# Reading an antibody interface with ZapC

The target is ZapC, a cell division protein from *Idiomarina loihiensis*. Its site spans helices, strands and loops that mix nonpolar and charged side chains. The binder is an antibody Fv.

Target sequence: MESESHWLWLFNTESGKLSVKLSDTDVFDTPYKPSQLVNIHFNEQMMDIEDATTFQIVSETLEAYPADKMPCAPQNAALNATAWCRFGRPQMPQSWHFQKSDISEWPLERRLCELNSGFDQGLFLILDTDDEFATCLLLSEGMQLSAIKSLRQYHVIKVTLNRLLPATVDLALSAQSNWGQQLA

Starting design: VH: QVQLVQSGAEVKKPGASVKLSCKASGYTFTEYYINWVRQAPGKGLEWIARIYPGSGSTYYNEKFKGRATLTADKSTSTAYMQLSSLRSEDTAVYFCARDLPAYWLKGYFDYWGQGTTVTVSS VL: DIVMTQSPSSLSASVGDRVTITCKASQGISSYVAWYQQKPGKAPKALIYSASTLQSGVPDRFTGSGSGTDFTLTISSLQPEDFADYFCQQHNSYPLTFGGGTKVEIK

This is the structural model for those sequences.
């Protein structure tokens, strides 16, 4: 993976668009509106070491999954995750959209989860957890939350831990590993 | 300047309890996890537990669950670990350590206290 | 629990030598690896996090690399102050676990 040291945050005050300049000819647009963001008083600024580290570790975490099991390119998810970790406005919990689970705590190694609205079940990247809540970024292309509301890809929602489900892709990989271990 | 200053050495008999302190300065105490790690003589490092002083939330290594109790006093910026039912194999240097607030760096320790020696002998 | 197997357990080297220490995880841990230096009677000092990111104030002769299960710490030109014990640590999952350590001694 090439170094991210030359990548720039761009913010267009007229359009309200937050972007990453990857090269002279390649710009990645985030889907976030200014109302979802903080600390956006700049036209252009360098990604710092924390941003580059977040991008790297999220990319590598997602790249461990088979590409045909992921609903998005790992790099796109990592760029949006990095943007949200740096500039995302703190969220109020919106757990009421989702069905409860039996979970009261969430293991650190589970970086992916699923949420079930009763209308849809989507795959999410966890951006943060504490003892009550998880902040989740939608990886699936979209997710219906109610009869009239949907969540778009890469958008972020905060829920209580008792809404989290194990990701199907993690359960499949665990079953694969156990089968291999049994043969040894 | 970030500092974690730990309490002095302890000598205990088997079956006793010990309560260690870790006073933090140079940063906002309630915004970072405090972890406890021990090192027996000539041995490697072993993680015990962590606490988030902002909420009091704790998480324990199963090996120590039931014997270790973490607390924090926000007013003095001090974290505590009590270890009960001491045995000779609990003889070690006990460190407190801070991890970074970023989710992706949970469990990485950027600053360590100087350590407290606990000796358990009959 | 994730076992971190570190090698060698000790090595002897001269000032100016290139030193490589390896650490192998018992399962995939992406880049959730840190490296620490510990001198006798002292607390560990952070060197590297996220497998390859250098902690502030650490000389650039220290290099971390690897992803998945195999990780290395390299000291490109050993200095007198680098004779110490070195530990890898995974922060992928609880419980947090450390490698057994590598003692780097002066020859």
């Amino acid at each position: 993976m090439e170094s991210e040291s030359h990548w720039l945050w761009l913010f267009n005050t007229e359009s309200g668009k937050l972007s990453v300049k990857l090269s002279d000819t390649d710009v990645f647009d985030t889907p976030y509106k200014p109302s979802q963001l903080v600390n956006i008083h700049f036209n252009e600024q360098m990604m710092d070491i924390e941003d580059a580290t977040t991008f790297q570790i999220v990319s590598e975490t997602l790249e461990a999954y088979p590409a045909d099991k992921m609903p998005c390119a790992p790099q796109n998810a990592a760029l949006n995750a990095t943007a949200w970790c740096r500039f995302g406005r703190p969220q109020m919990p919106q757990s009421w959209h989702f069905q409860k689970s039996d979970i009261s705590e969430w293991p650190l190694e589970r970086r992916l989860c699923e949420l079930n609205s009763g209308f849809d079940q989507g795959l999410f990247l966890i951006l943060d957890t504490d003892d009550e809540f998880a902040t989740c970024l939608l990886l699936s292309e979209g997710m219906q939350l109610s009869a009239i509301k949907s969540l778009r890809q890469y958008h972020v929602i905060k829920v209580t831990l008792n809404r989290l489900l194990p990701a199907t892709v993690d359960l499949a990989l665990s079953a694969q590993s156990n089968w291999g271990q049994q043969l040894a | 300047q970030v500092q974690l200053v730990q309490s002095g050495a302890e000598v205990k008999k088997p079956g006793a309890s010990v309560k260690l302190s870790c006073k933090a300065s140079g940063y906002t105490f309630t915004e970072y996890y405090i972890n406890w790690v021990r090192q027996a003589p000539g041995k490697g490092l072993e993680w015990i537990a962590r606490i988030y002083p902002g909420s009091g939330s704790t998480y324990y290594n199963e090996k120590f669950k039931g014997r270790a109790t973490l607390t924090a006093d926000k007013s003095t910026s001090t974290a505590y670990m009590q270890l009960s039912s001491l045995r000779s194999e609990d003889t070690a240097v006990y460190f407190c350590a801070r991890d970074l607030p970023a989710y992706w760096l949970k469990g990485y320790f950027d600053y360590w206290g100087q350590g407290t020696t606990v000796t358990v002998s009959s | 629990d994730i076992v971190m197997t570190q090698s060698p357990s000790s090595l002897s080297a001269s000032v100016g030598d290139r030193v490589t220490i390896t650490c192998k995880a018992s399962q995939g841990i992406s880049s959730y690896v840190a490296w620490y230096q510990q001198k006798p009677g002292k607390a560990p000092k952070a060197l590297i996090y996220s497998a390859s990111t250098l902690q502030s104030g650490v000389p650039d002769r220290f290099t971390g690399s690897g992803s998945g299960t195999d990780f290395t710490l390299t000291i490109s030109s050993l200095q007198p102050e680098d004779f110490a014990d070195y530990f890898c640590q995974q922060h992928n999952s609880y419980p947090l676990t450390f490698g057994g350590g590598t003692k780097v001694e002066i020859k």

Every structure and outcome here reflects a computed view of the interface, and none comes from an experiment. H: and L: mark the binder's heavy and light chains, and unprefixed residues belong to ZapC. Numbering is sequential along each chain. Each candidate is compared with the current lead, initially the starting design.

## The light-chain loops and CDR-H3

What does H:Leu100Thr/L:Ser30Lys/L:Asn92Tyr do?

It is predicted to be very harmful. Beforehand, the backbone of L:Asn92 in CDR-L3 hydrogen-bonds to Arg111, L:Ser30 in CDR-L1 grazes Glu60 and Thr61, and H:Leu100 in CDR-H3 has no stable partner. The edited binder cannot be placed reliably, so the cause stays unknown and the edits are dropped.

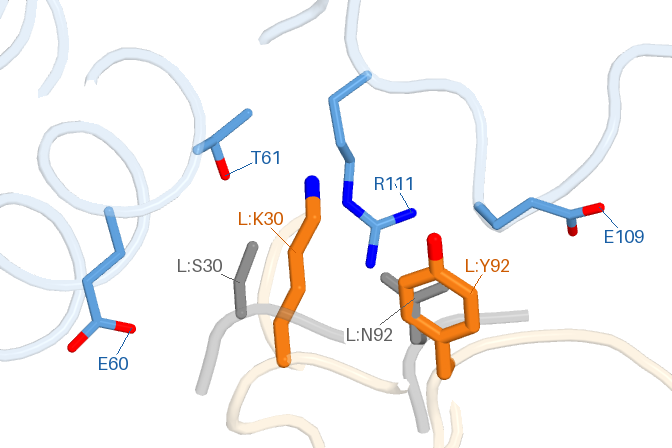
L:Asn92Tyr/L:Ser30Lys is shown with Glu60, Thr61, Glu109 and Arg111, with old side chains gray, new ones orange and target residues blue. In every panel, a dashed line is a polar contact in that particular model; the text goes by what most predictions agree on, which may be fewer bonds.

How does H:Leu100Thr/H:Pro101Arg fare?

Predicted binding is probably reduced, and the current lead stays. Neither CDR-H3 position holds a lasting contact before or after. Proline restricts the backbone, so its loss might loosen the loop, but the contacts offer no explanation.

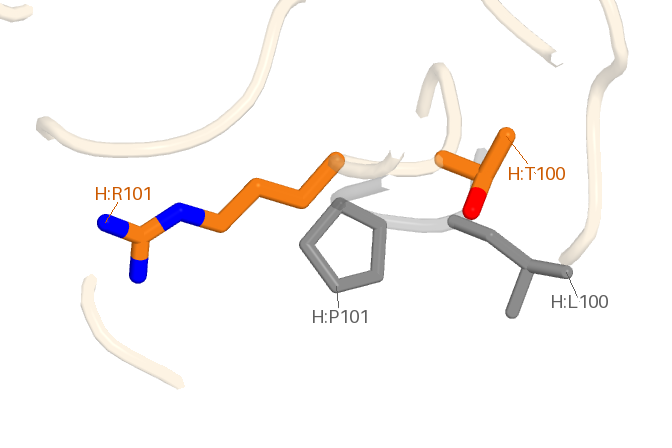
H:Pro101Arg/H:Leu100Thr appears with no target residue near enough to draw.

## CDR-H2, CDR-L3 and the middle of CDR-H3

What follows from H:Tyr52Asn/L:Leu96Tyr?

The calculation disfavors it, so it is set aside. Both positions gain partners they lacked: H:Asn52 in CDR-H2 hydrogen-bonds to Asp131, and L:Tyr96 in CDR-L3 rests against Leu108. However, H:Trp104 loses its packing with Arg111 and Leu125, and L:Tyr32 its hydrogen bond to Thr61. These losses may outweigh the gains.

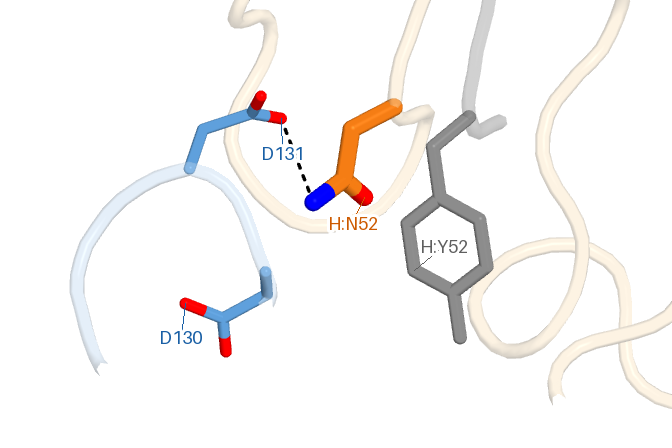
H:Tyr52Asn is drawn with Asp130 and Asp131.

What is the effect of H:Leu100Thr/H:Gly107Ala?

The predicted effect is negative, and neither edit is kept. The two CDR-H3 positions, previously unengaged, now brush Glu50 and Leu108 respectively. H:Trp104 and H:Leu105 gain contacts, while L:Tyr32 loses its bond to Thr61. The loop may prefer glycine's flexibility, though the edits cannot be separated.

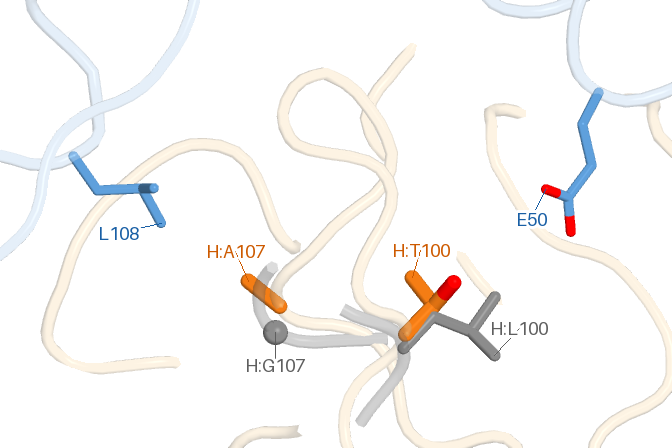
H:Gly107Ala/H:Leu100Thr is shown with Glu50 and Leu108.

How does H:Leu100Thr/H:Trp104Phe compare?

Predicted binding is reduced, leaving the current lead in place. H:Thr100 finds no partner, and phenylalanine meets the same residues as tryptophan: Ile57, Val58, Arg111, Leu125 and Leu127. The smaller ring may fill this largely nonpolar pocket less well, but the threonine could also be responsible.

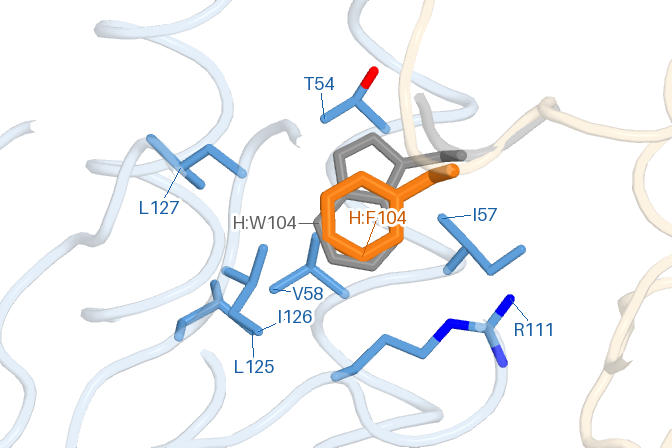
H:Trp104Phe appears among target residues including Ile57, Val58, Arg111, Leu125 and Leu127.

## The heavy-chain loops and ZapC's helix and loop residues

What happens with H:Tyr52Asn/H:Ser55Arg/H:Lys106Arg/H:Tyr108Trp/L:Leu96Tyr?

Predicted binding is improved, and this candidate becomes the current lead. In CDR-H2, H:Ser55 only skims Asp131, whereas H:Arg55 forms salt bridges with Asp130 and Glu132. In CDR-H3, H:Arg106 keeps lysine's hydrogen bond to the Thr129 backbone and trades its other contacts, with Leu108 and Thr129, for a salt bridge to Asp128. The unedited H:Arg50 pairs with Asp131.

L:Tyr96 again meets Leu108, H:Asn52 makes only glancing contact, and H:Trp108 stays unengaged. Long, positive side chains plausibly suit this acidic stretch, although no single edit can claim the gain.

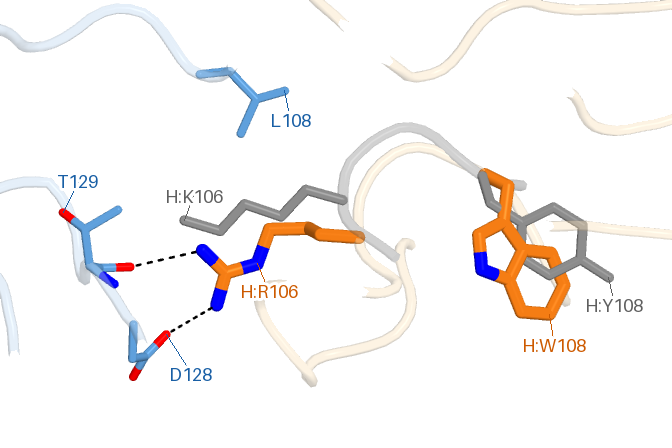
H:Lys106Arg/H:Tyr108Trp is drawn with Leu108, Asp128 and Thr129.

Where does H:Lys65Gln/H:Leu100Thr/H:Ala102Lys leave the design?

It is predicted to be helpful, and all three edits are carried forward. H:Ala102 in CDR-H3 has no regular partner, but lysine reaches the helix and forms salt bridges with Glu50 and Asp51. Framework position H:65 remains out of contact, and H:100 grazes Glu50 either way. Charge pairing is the likeliest explanation, and H:Leu100Thr evidently does not rule out a gain.

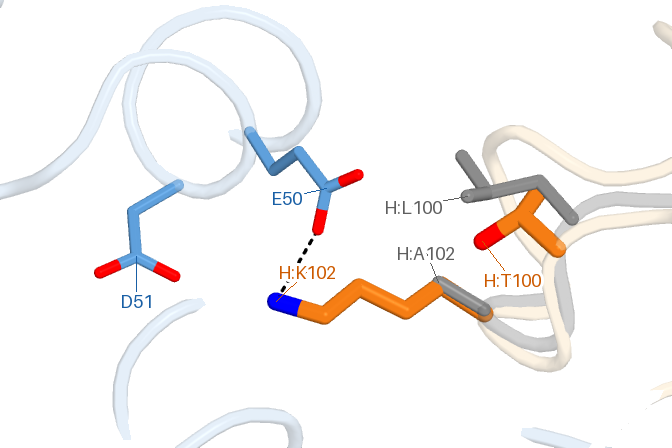
H:Ala102Lys/H:Leu100Thr is shown with Glu50 and Asp51.

What comes of H:Gly54Ser/H:Ser57Tyr/H:Lys102Arg?

Predicted binding is essentially unchanged, so the current lead stands. H:Arg102 retains lysine's salt bridges and adds hydrogen bonds to Thr54 and the Glu50 backbone. In CDR-H2, H:Tyr57 hydrogen-bonds to Glu132 where serine bonds to Asp131, and H:Ser54 stays unengaged. H:Arg55 loses its hold on Asp130 and Phe133, perhaps offsetting the additions.

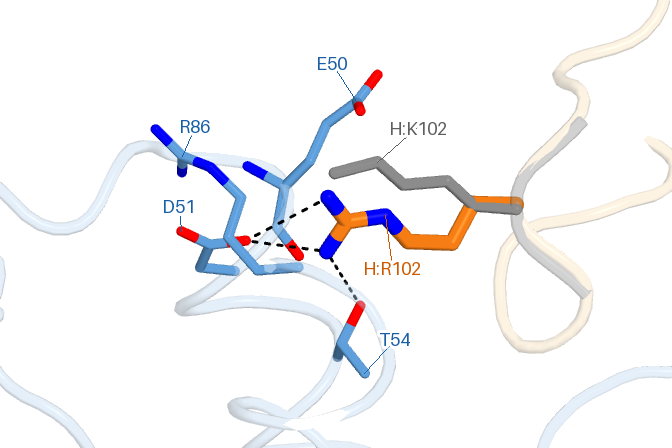
H:Lys102Arg appears with Glu50, Asp51, Thr54 and Arg86.

How does the calculation judge H:Ser57His/H:Trp104Asp?

It is strongly disfavored and is discarded. In the current lead, H:Ser57 bonds to Asp131, while H:Trp104 occupies the nonpolar pocket and hydrogen-bonds to the Ile126 backbone. The candidate has no dependable placement. Burying a small, charged aspartate there would probably be costly, although the histidine may contribute.

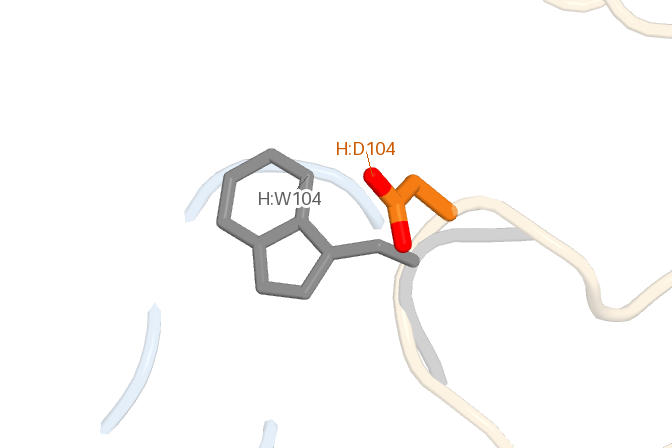
H:Trp104Asp is shown with the earlier binder overlaid on the new pose and no target residue within drawing range.

What about H:Ser57Tyr/H:Lys102Arg?

The pair is predicted to be harmless, with no clear benefit, and is not adopted. H:Tyr57 gives up serine's hydrogen bond and lies against Asp131 and Glu132. H:Arg102 preserves the salt bridges and adds hydrogen bonds, but approaches the positively charged Arg86. Either lysine or arginine seems to serve here.

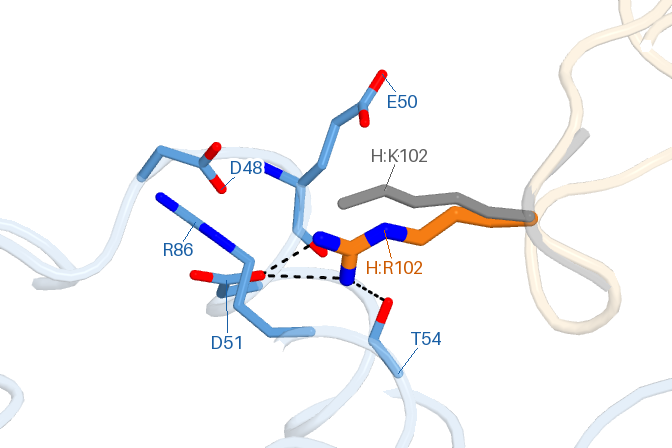
H:Lys102Arg is drawn with Asp48, Glu50, Asp51, Thr54 and Arg86.

How does H:Asn52Lys/H:Ser57Tyr/H:Lys102Arg/L:Gln55Tyr perform?

The predicted effect is slightly positive, making this the current lead. H:Tyr57 extends serine's reach from Asp131 to Glu132, moving the hydrogen bond there, and H:Arg102 maintains the salt bridges. H:Lys52 loses asparagine's faint contacts, and L:55 in CDR-L2 has no stable partner either way. Only these last two edits distinguish it from the preceding candidate, so the contacts do not readily explain the small gain.

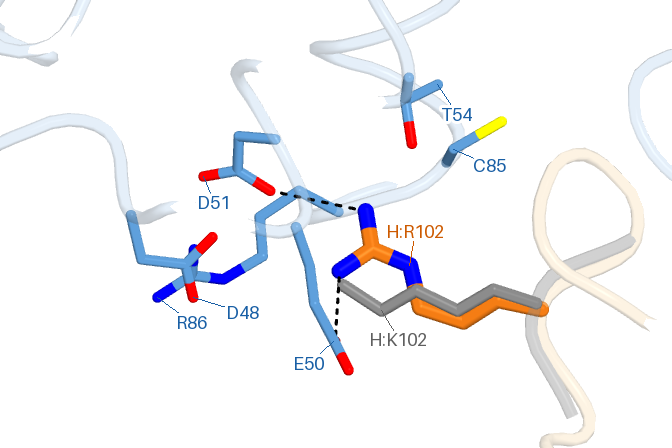
H:Lys102Arg is shown among target residues including Glu50, Asp51, Cys85 and Arg86.

What results from H:Lys52Phe/H:Tyr57Ser/L:Tyr55Gln?

Predicted binding is about the same, and the edits are not retained. H:Ser57 regains its bond to Asp131 and relinquishes Glu132, against which H:Arg55 now packs. Neither H:52 nor L:55 engages ZapC before or after. All three positions appear fairly tolerant.

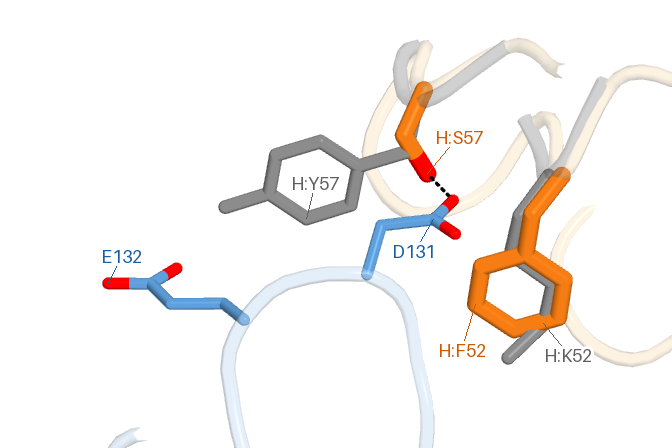
H:Tyr57Ser/H:Lys52Phe appears with Asp131 and Glu132.

What does H:Arg50Tyr do alone?

Its predicted effect is roughly neutral, and the current lead keeps arginine. This CDR-H2 position loses its salt bridge to Asp131, and tyrosine makes no replacement contact. H:Arg55 picks up Asp131 instead, suggesting that neighboring positive residues can cover for each other.

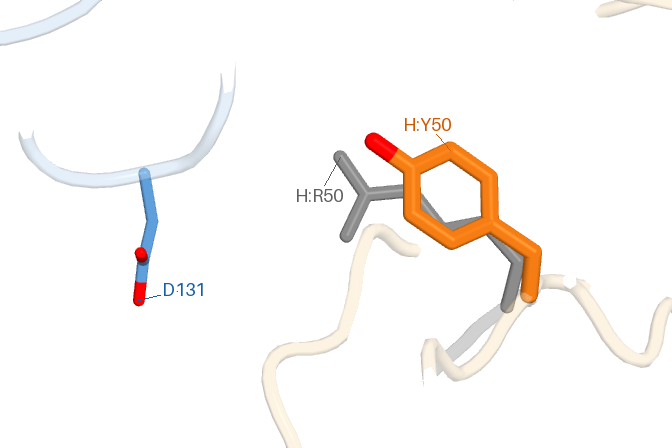
H:Arg50Tyr is drawn with Asp131.

## CDR-L1 and CDR-L2

How does L:Lys24Gln/L:Tyr55Gln turn out?

Predicted binding is practically unchanged, and the current lead remains. Neither position, in CDR-L1 and CDR-L2 respectively, contacts ZapC consistently with either side chain, which fits the outcome.

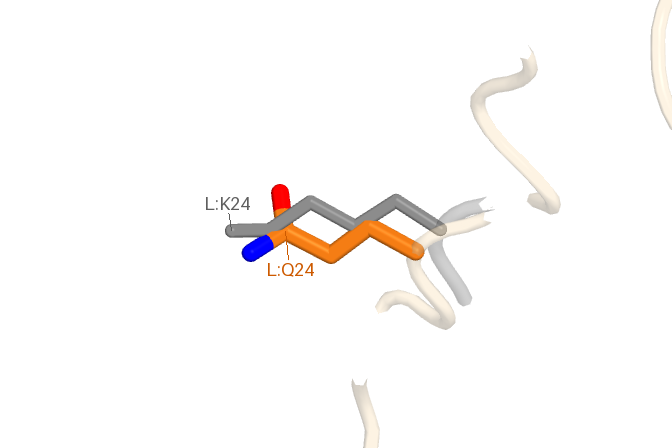
L:Lys24Gln is shown without target residues, none being close enough to draw.

What is the outcome of L:Tyr32Ala?

It is predicted to be harmless but offers no clear gain, so tyrosine stays. The CDR-L1 ring lies against Ile57 and Arg111, with a hydrogen bond to the latter, and alanine loses all of this. L:Ser50 now meets Ile57 and H:Tyr103 bonds to Arg111, which may compensate.

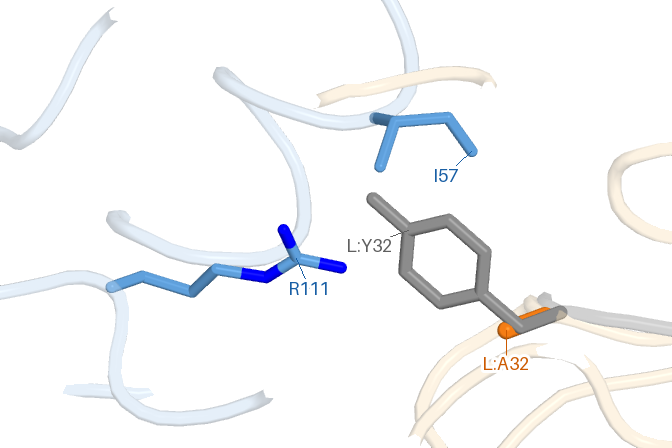
L:Tyr32Ala appears with Ile57 and Arg111.

## The whole interface

The best design overall is the current lead produced by H:Asn52Lys/H:Ser57Tyr/H:Lys102Arg/L:Gln55Tyr. It also inherits H:Ser55Arg, H:Lys65Gln, H:Leu100Thr, H:Lys106Arg, H:Tyr108Trp and L:Leu96Tyr. Its predicted binding is greatly improved over the start, and its interface is modelled with confidence.

Final design: VH: QVQLVQSGAEVKKPGASVKLSCKASGYTFTEYYINWVRQAPGKGLEWIARIKPGRGYTYYNEKFQGRATLTADKSTSTAYMQLSSLRSEDTAVYFCARDTPRYWLRGWFDYWGQGTTVTVSS VL: DIVMTQSPSSLSASVGDRVTITCKASQGISSYVAWYQQKPGKAPKALIYSASTLYSGVPDRFTGSGSGTDFTLTISSLQPEDFADYFCQQHNSYPYTFGGGTKVEIK

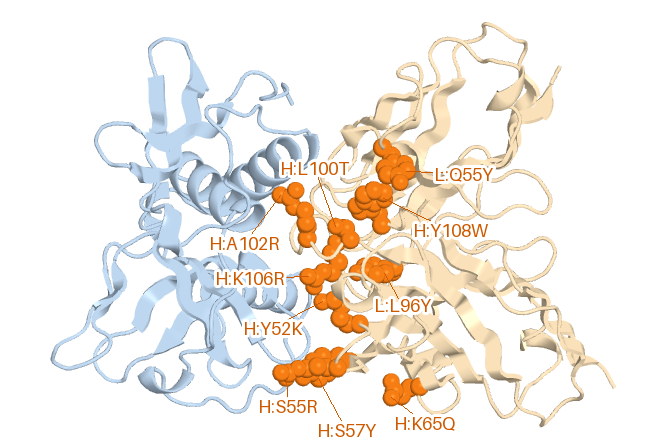
The final complex shows ZapC in pale blue and the binder in pale orange, with side chains that differ from the start as orange spheres.

The predictions favor an aromatic center flanked by positive charges. H:Trp104 fills the pocket around Ile57, Val58, Leu125 and Leu127, while the untested H:Tyr103 lies along Ile126 to Thr129 and joins L:Tyr94 and L:Tyr96 around Leu108. Lysine or arginine at H:102 complements Glu50 and Asp51, and arginines at H:55 and H:106 match the acidic stretch from Asp128 to Glu132, though each arrived alongside other edits.

H:50, H:57 and L:32 make contacts yet tolerate some replacement. The calculations argue against shrinking or, especially, charging H:Trp104. They also suggest caution with H:Pro101, H:Gly107, L:Ser30 and L:Asn92, with all of these warnings resting on combined edits.